# Editing an antibody against a Pseudomonas DUF6966 protein

The antibody in this study covered a largely helical surface of a DUF6966 domain-containing protein from Pseudomonas. Small side chains lay between charged ones along the target's N-terminal helix, and a second helix, bearing glutamates and a leucine, led into a short loop. All structures were modeled, so every effect on binding below is a prediction and not a measurement.

Target sequence: MKDIRKISTTLARTAELLRTFGHPQWVDRLEECSLALPQDTAYAFSRLMSLYGGMGSINDVVLYENAKPLLDENNELQGLLSVLHQLCAGSH

Starting antibody Fv: VH: EVQLVESGGGLVKPGGSLKLSCAASGFTISDHAMSWVRQTPEKRLEWVAMILPRSDRSYYPDSVKGRFTISRDNAKNTLYLQMSSLRSEDTAMYYCARVGRFSSLDYWGQGTLVTVSS VL: DIQMTQSPASQSASLGESVTITCLASQTVDNYVAWYQQKPGKSPQLLIYAASKLADGVPSRFSGSGSGTKFSFKISSLQAEDFVSYYCQQLLLSSMTFGGGTKLEIK

A model of the two together, with the target as the first chain:
Amino acid sequence: MKDIRKISTTLARTAELLRTFGHPQWVDRLEECSLALPQDTAYAFSRLMSLYGGMGSINDVVLYENAKPLLDENNELQGLLSVLHQLCAGSH
Amino acid sequence: EVQLVESGGGLVKPGGSLKLSCAASGFTISDHAMSWVRQTPEKRLEWVAMILPRSDRSYYPDSVKGRFTISRDNAKNTLYLQMSSLRSEDTAMYYCARVGRFSSLDYWGQGTLVTVSS
Amino acid sequence: DIQMTQSPASQSASLGESVTITCLASQTVDNYVAWYQQKPGKSPQLLIYAASKLADGVPSRFSGSGSGTKFSFKISSLQAEDFVSYYCQQLLLSSMTFGGGTKLEIK
């Protein structure tokens, strides 16, 4: 059983972090997934998992401020993305 | 300037149908999730439809599922709500709203009144 | 569905005072709460999103706080235009639910 609430809160925190540091196209994709829950969970998980892997995927995002990578914020982003992947990946 | 203008409200009999329109300006309607929210005569607010950007997937609460359909015409930058099998409890002011950050409704139209009465 | 219990239903206050309005969610909604202002004859307008973040252009006398199930909305230094209606809304998941509203009246 998937924890839809935890998935939704993790999506929203990830989206807020990405919005804060100038990644609105990724934010749009994450929020689309969130809006589809819970009525359309298969669609939401498929779209979310499609964002991972490969060159230029959400895993490759690095947060910057004034051309400097942000240590704490990038660690948080990667943790959120890992939790999100873990929560969703068991939905075959 | 973002604007949303609803139209198409009116008086209908129970069991009837009505199609509401919401003309959008100042933004591209297909880039945003959009919603319809109604306000009853008792001033209660109730969400009744949502449509995702680009994919045209739509979602409804159980109270209207199967009777209401949200759609949009991207060429006209216009959102629609097709209502059928109307009941007296559907009487309300219907607002078109844009979904913004954290799924909040950041812009609302002025509303269009739907009255369902014999 | 998640119920939002908003209190009080009405409240009187004087210019310059502060007021607090409360919403209780029937289940945790984390910080996915918005607050709206509705002037008579007008549509709602967003004031607060994510429980505590001011929408663009909203005066700083408006504030929100809370997480989980209990949320507060505060207006400091009430001005004449603030004596209108306010609604909370939970926004976790697509089953959006509004509080019943609070009408703020001048004493």

Numbering runs sequentially along each chain and follows no antibody scheme. Binder residues carry the label VH or VL, and unlabeled residues belong to the target. Each design was made from the current lead, which at first was the starting antibody.

## VL V33L

VL Val33, in CDR-L1, had no consistent contact with the target. Against the current lead, V33L was predicted to leave binding about the same. The leucine made no stable contact either, so its extra carbon probably had little bearing on the interface, and the edit was not kept.

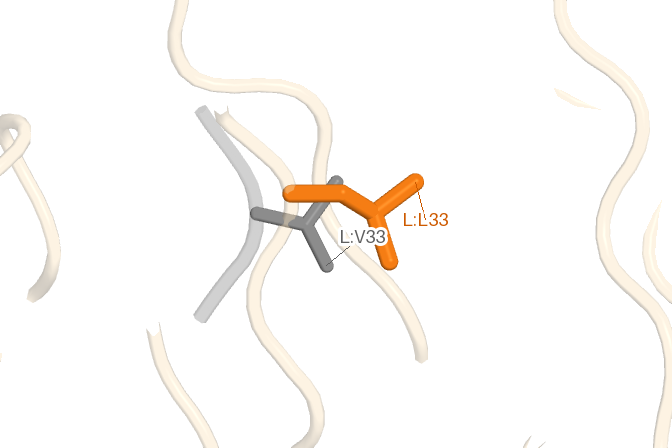
VL V33L is shown with the old side chain in gray and the new in orange; target residues, blue in other close-ups, are too distant to be drawn. Here and below, any dashes link polar atoms that lie close in one sampled model; the text follows the consensus of the predictions, so the two can differ.

## VH S55K and VH Y59F

In CDR-H2, VH Ser55 grazed Tyr43, while VH Tyr59 lay against Ala36, Gln39 and Asp40 and hydrogen-bonded to Asp40. With S55K and Y59F together, the modeled grip loosened greatly, and the pair was discarded. The variant could not be placed reliably on the target. Phenylalanine lacks the hydroxyl needed for the Asp40 bond, which is a plausible cause, although the lysine may also have contributed.

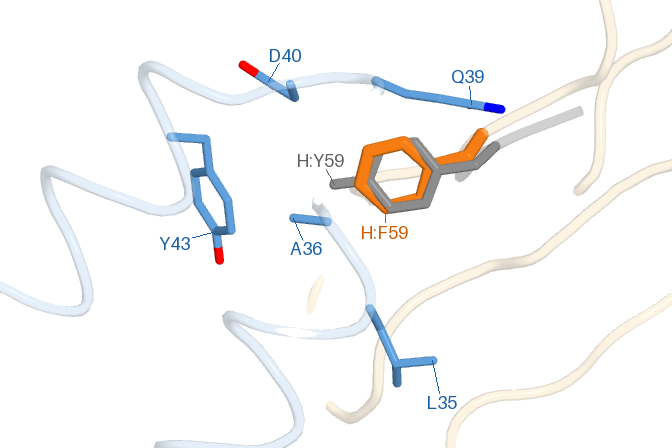
VH Y59F is shown with target Leu35, Ala36, Gln39, Asp40 and Tyr43.

## VH P53R

VH Pro53, also in CDR-H2, only brushed Glu32. For the P53R variant, predicted affinity stayed level. The arginine rested against Asp28, and several contacts shifted elsewhere, with VH Phe102 moving from Glu16 to Arg19. No new salt bridge appeared despite the acidic surroundings, which may explain why the charge brought no benefit. The lead was unchanged.

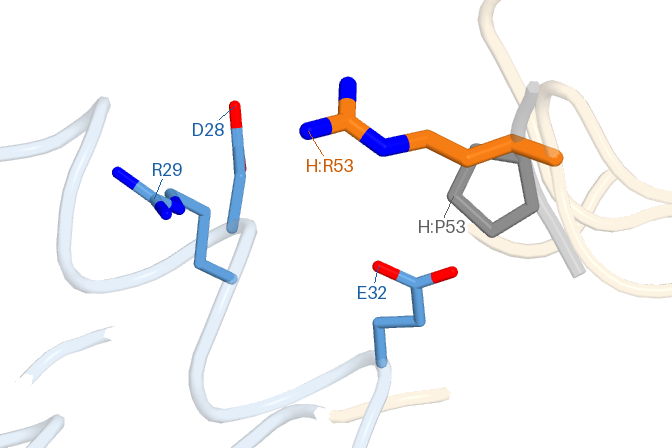
VH P53R is shown with target Asp28, Arg29 and Glu32.

## VH S55M

VH Ser55, at the fringe of Tyr43, was replaced with methionine. This variant was expected to bind about as well as the current lead. The longer side chain settled against Tyr43, but VH Leu52 lost contact with Glu32, and the two changes may have offset each other. Serine was retained.

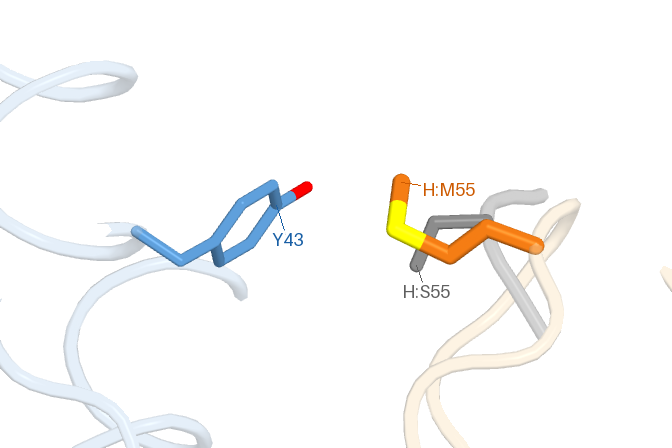
VH S55M is shown beside target Tyr43.

## VH R57V and VL D30Y

VH Arg57 in CDR-H2 formed a salt bridge with Asp40 and leaned on Tyr43, and VL Asp30 in CDR-L1 touched Thr9. Introduced together, R57V and D30Y severely compromised predicted affinity and were rejected. No dependable binding pose emerged. Valine cannot form the salt bridge, and a bulky tyrosine might crowd the N-terminal helix, but this design could not separate those effects.

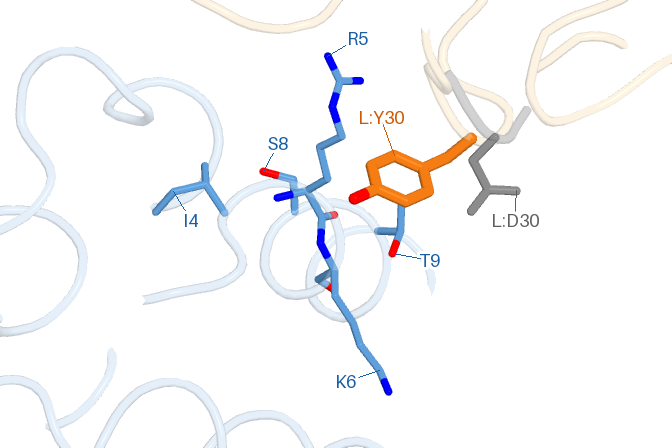
VL D30Y, with the variant laid onto the earlier design's pose, is shown near target Ile4, Arg5, Lys6, Ser8 and Thr9.

## VH Y59S

VH Tyr59, with its ring against Ala36, Gln39 and Asp40 and its hydrogen bond to Asp40, was now edited alone. Y59S was predicted to be highly detrimental to binding, and tyrosine stayed. The variant had no convincing placement on the target. Serine has a hydroxyl but little reach or packing surface, so this site probably needed both the ring and a hydroxyl at its far end.

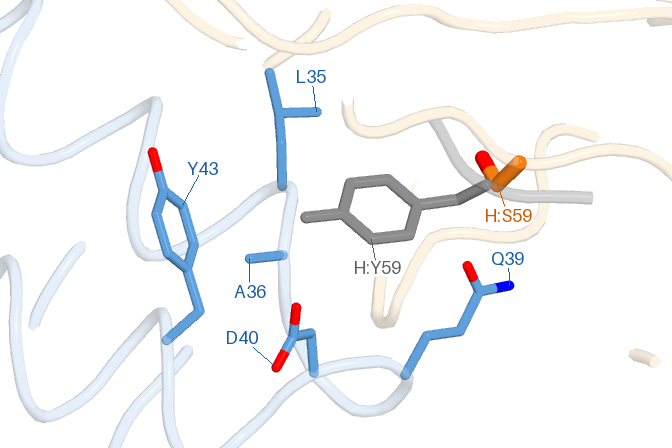
VH Y59S is shown with target Leu35, Ala36, Gln39, Asp40 and Tyr43.

## VL D30V

VL Asp30, whose only partner was Thr9, was changed to valine. Against the current lead, D30V was predicted to give a better binder. The valine nestled against Thr9, Ala12 and Arg13. Among other shifts, VL Asn31 gained a hydrogen bond to Glu16, and VH Arg101 no longer lay near the like-charged Arg19.

The methyl groups of threonine and alanine and the aliphatic stem of arginine can form a shallow nonpolar patch, which probably suited a compact hydrocarbon better than a carboxylate. This design became the current lead.

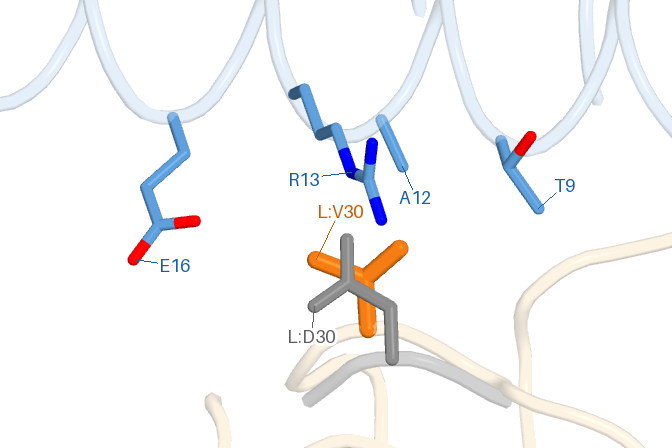
VL D30V, with the old binder laid onto the new pose, is shown with target Thr9, Ala12, Arg13 and Glu16.

## VH P53A

In the current lead, VH Pro53 rested against Glu32. With P53A, the computed grip neither tightened nor loosened. Alanine scarcely reached Glu32, and VH Leu52 lost contact with Tyr43. Since arginine had also been tolerated, this position seemed to contribute little. Proline remained.

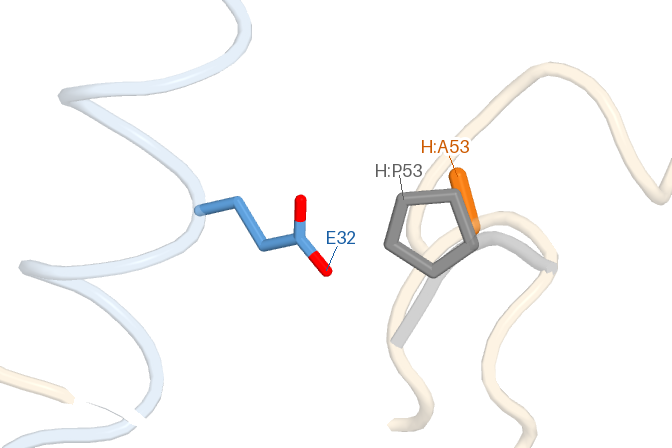
VH P53A is shown beside target Glu32.

## VH A33M and VL T28A

VH Ala33 in CDR-H1 lightly touched Leu35, and VL Thr28 in CDR-L1 just reached Thr9. For the variant carrying A33M and T28A, predicted affinity fell, and neither edit was kept. The methionine contacted Glu32 and Leu35, but VH Leu52 lost its own hold on Leu35, while the new alanine stayed marginal to Thr9. Methionine may have displaced a useful neighbor, although its effect was not isolated.

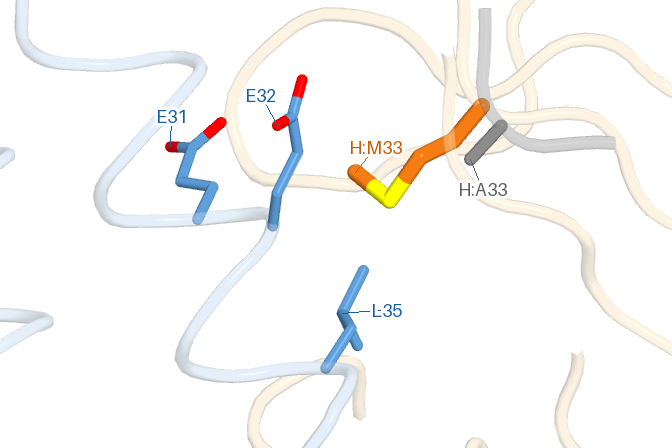
VH A33M is shown with target Glu31, Glu32 and Leu35.

## VL S94G

VL Ser94 in CDR-L3 hydrogen-bonded to the backbone of Leu37 through both its main chain and its hydroxyl. The S94G variant was expected to bind about the same as the current lead. Glycine preserved the main-chain bond, suggesting that the hydroxyl was dispensable in this setting. The edit was not carried forward.

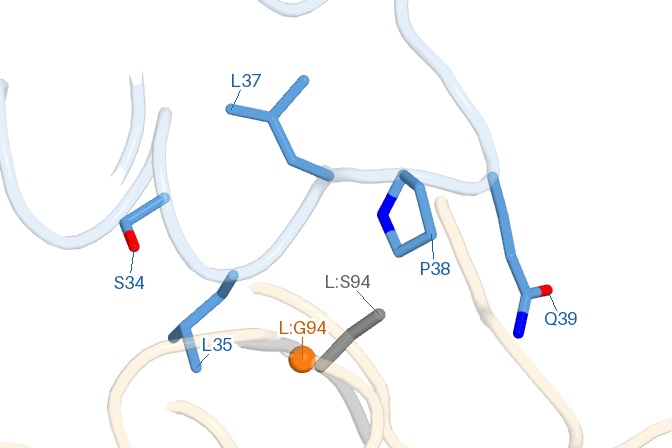
VL S94G is shown with target Ser34, Leu35, Leu37, Pro38 and Gln39.

## VH F102N

VH Phe102 in CDR-H3 lay against Arg19 and made a backbone hydrogen bond to Glu31. Introduced into the binder, F102N improved predicted affinity. Asparagine only skimmed those two residues, so the contacts did not explain the gain. A small polar residue may simply have been easier to accommodate among charged side chains. The edit joined VL D30V in the current lead.

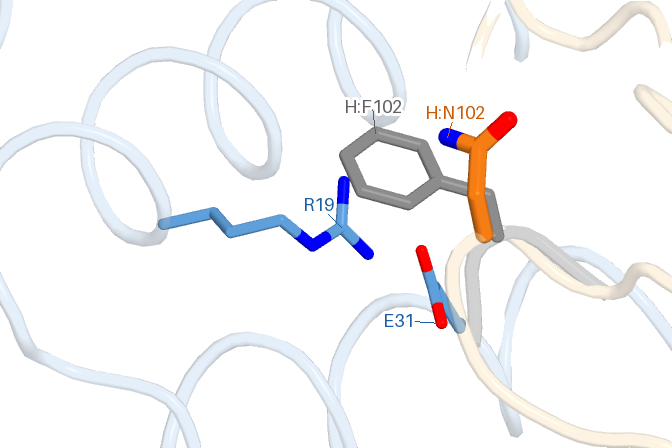
VH F102N is shown with target Arg19 and Glu31.

## VL N31Y and VL M96H

VL Asn31 in CDR-L1 touched Glu16 and hydrogen-bonded to it, whereas VL Met96 in CDR-L3 had no regular target partner. Together, N31Y and M96H were predicted to be detrimental to binding and were dropped. The tyrosine stayed against Glu16 but bonded to its backbone instead, and the histidine grazed Leu35. Either the altered bond or a polar ring near that leucine could have been responsible.

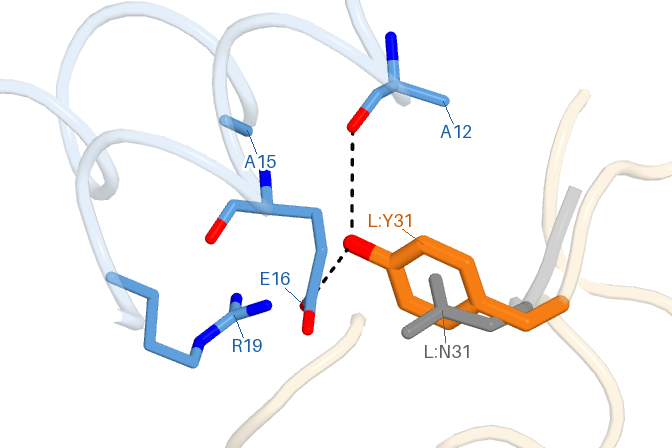
VL N31Y is shown with target Ala12, Ala15, Glu16 and Arg19.

## VL V30E and VL L92N

VL Val30 covered Thr9, Ala12 and Arg13, while VL Leu92 in CDR-L3 lay on Ser8 and made a backbone hydrogen bond to Ser34. Against the current lead, V30E with L92N was predicted to make a far poorer binder, and both were rejected.

The glutamate hydrogen-bonded to Thr9 and the asparagine to Ser8. However, the valine's contacts with Ala12 and Arg13 were gone, as were the bonds from VL Asn31 to Glu16 and VL Tyr32 to Glu31. Polar groups must shed water to enter an interface, and the new bonds probably repaid neither that cost nor the lost contacts.

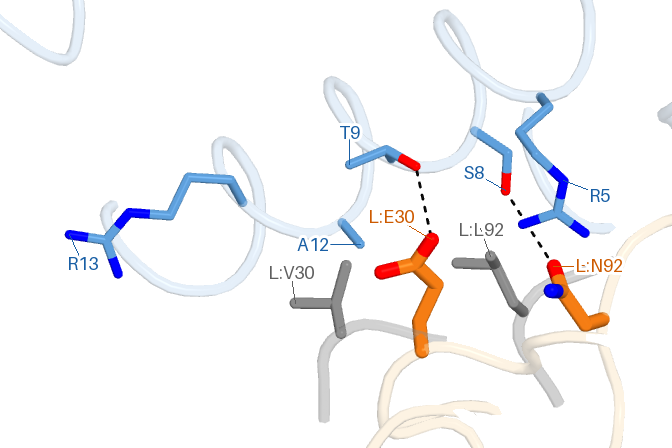
VL V30E and VL L92N are shown with target Arg5, Ser8, Thr9, Ala12 and Arg13.

## VL N31Y

VL Asn31, the hydrogen-bonding partner of Glu16, was next changed to tyrosine by itself. The variant's modeled grip loosened. Tyrosine touched Glu16 without bonding to it, suggesting that the short amide fitted this glutamate better. N31Y could thus account for the earlier loss without VL M96H, and asparagine was retained.

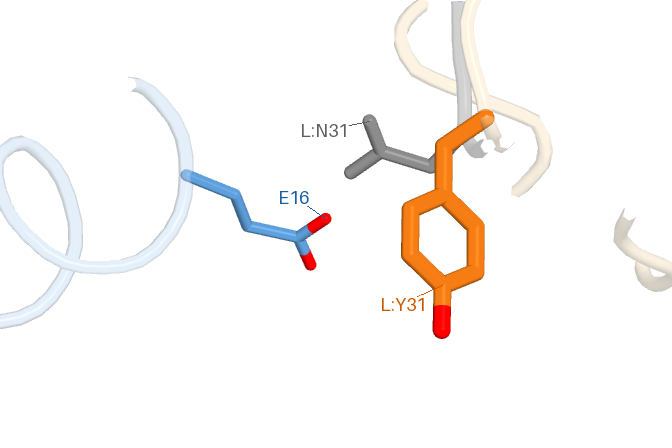
VL N31Y is shown beside target Glu16.

## VL T28Q

VL Thr28 made only glancing contact with Thr9. For the T28Q variant, computed affinity stayed level with the current lead. Glutamine reached Thr9 more fully, but restraining a flexible side chain may have cost as much as the contact gained. Threonine stayed.

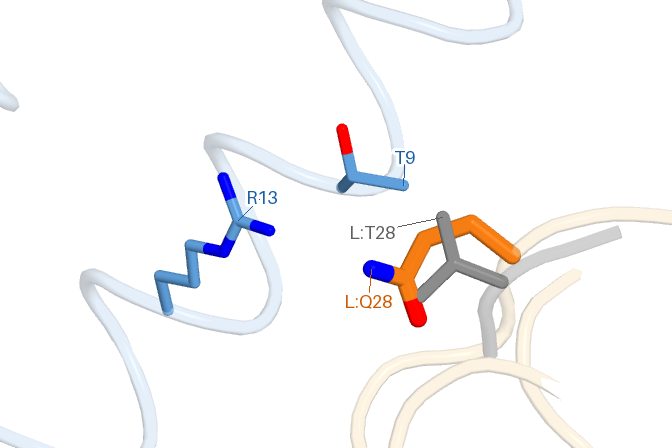
VL T28Q is shown with target Thr9 and Arg13.

## VL V30D and VL L93P

VL Val30 sat on Thr9, Ala12 and Arg13, and VL Leu93 in CDR-L3 bridged Ser8 and Leu37. The variant with V30D and L93P was expected to bind less well and was set aside. Both new residues made only faint contacts. The hydrogen bonds from VL Gln27 to Arg5 and VL Asn31 to Glu16 disappeared, and gains elsewhere, including a salt bridge from VL Lys53 to Glu16, apparently did not compensate. The result agreed with the earlier preference for valine, leaving the proline's share unknown.

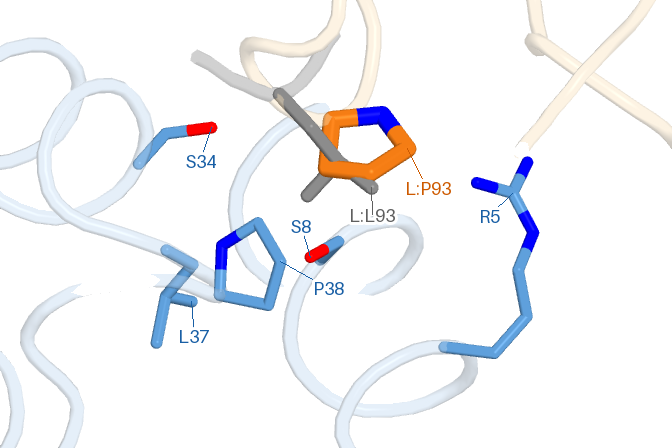
VL L93P is shown with target Arg5, Ser8, Ser34, Leu37 and Pro38.

## VH S103L and VL S95P

VH Ser103 in CDR-H3 hardly reached Glu31 and Leu35, and VL Ser95 in CDR-L3 had no persistent target contact. Introduced together, S103L and S95P improved predicted affinity, and the design became the current lead.

The leucine pressed against Glu31 and Leu35, while the proline stayed off the target. VL Leu92 gained contact with Thr9, although it and VL Ser94 each lost a backbone hydrogen bond. Fuller burial of Leu35 is a plausible explanation, but proline may also have shaped its loop, so the credit belonged to the pair.

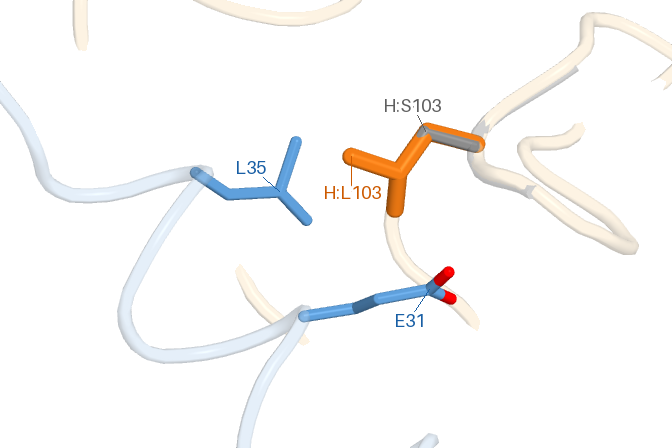
VH S103L is shown with target Glu31 and Leu35.

## VH N102F and VL Y32N

VH Asn102 brushed Arg19 and Glu31, while VL Tyr32 in CDR-L1 spanned Ala12 and Glu31 and hydrogen-bonded to the latter. N102F with Y32N was predicted to be detrimental to binding, and the lead stood. The phenylalanine returned to Arg19, whereas the new asparagine lost Glu31 and scarcely met Ala12. Both edits may have mattered, since one reversed an earlier gain and the other removed a ring spanning two target helices.

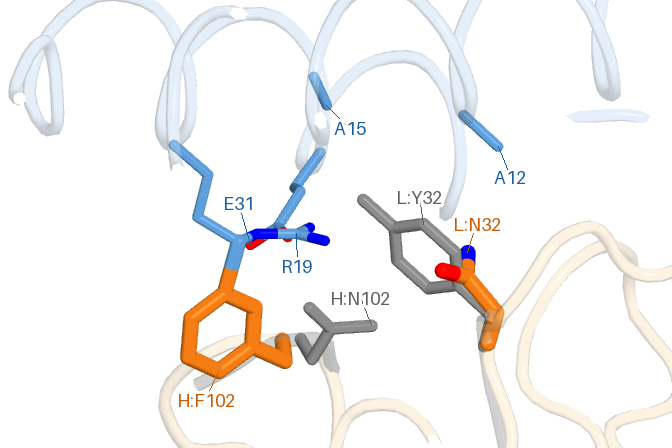
VL Y32N and VH N102F are shown with target Ala12, Ala15, Arg19 and Glu31.

## VL D30V, VH F102N, VH S103L and VL S95P together

The best design overall carried these four edits. It was predicted to bind far better than the starting antibody, and its interface was modeled with confidence.

Final antibody Fv: VH: EVQLVESGGGLVKPGGSLKLSCAASGFTISDHAMSWVRQTPEKRLEWVAMILPRSDRSYYPDSVKGRFTISRDNAKNTLYLQMSSLRSEDTAMYYCARVGRNLSLDYWGQGTLVTVSS VL: DIQMTQSPASQSASLGESVTITCLASQTVVNYVAWYQQKPGKSPQLLIYAASKLADGVPSRFSGSGSGTKFSFKISSLQAEDFVSYYCQQLLLSPMTFGGGTKLEIK

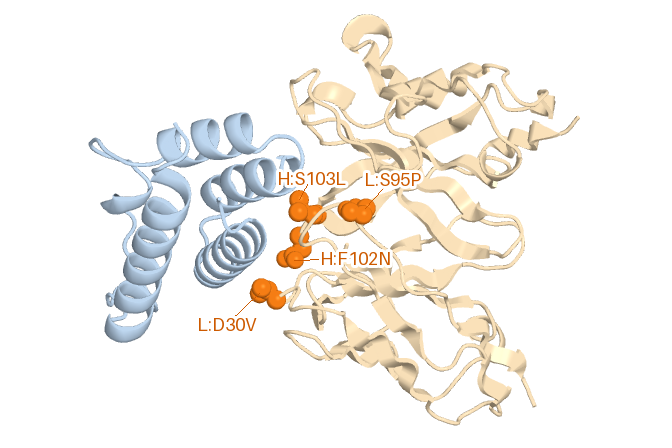
The whole final complex is shown with the target in pale blue, the binder in pale orange and the side chains that differ from the start as orange spheres.

Around the target's second helix and loop, the predictions favored nonpolar cover for Leu35, supplied by VH Met50, VH Leu52, VH Tyr59 and VH Leu103, alongside polar partners for Asp40. VH Tyr59 had the clearest support as an anchor, probably through both its ring and its hydroxyl. VH Arg57 provided the salt bridge, although it was changed only as part of a pair.

Along the N-terminal helix, the predictions favored a compact hydrophobic residue at VL position 30 and asparagine over tyrosine at VL position 31, even though the latter site showed only packing against Glu16 in the final model. Near Arg19, they favored a small polar side chain at VH position 102. Paired edits also suggested keeping VL Tyr32, VL Leu92 and VL Leu93. VH positions 53 and 55 and VL positions 28 and 94 tolerated single edits without benefit.

The choices to avoid, on these predictions, were stripping Asp40 of its partners, placing an acidic residue at VL position 30, trading the CDR-L3 leucines' packing for polar or fainter contacts, and possibly crowding Leu35 from VH position 33. An added contact was often not enough, and the favored side chains appeared to be those whose size and polarity matched the patch they faced.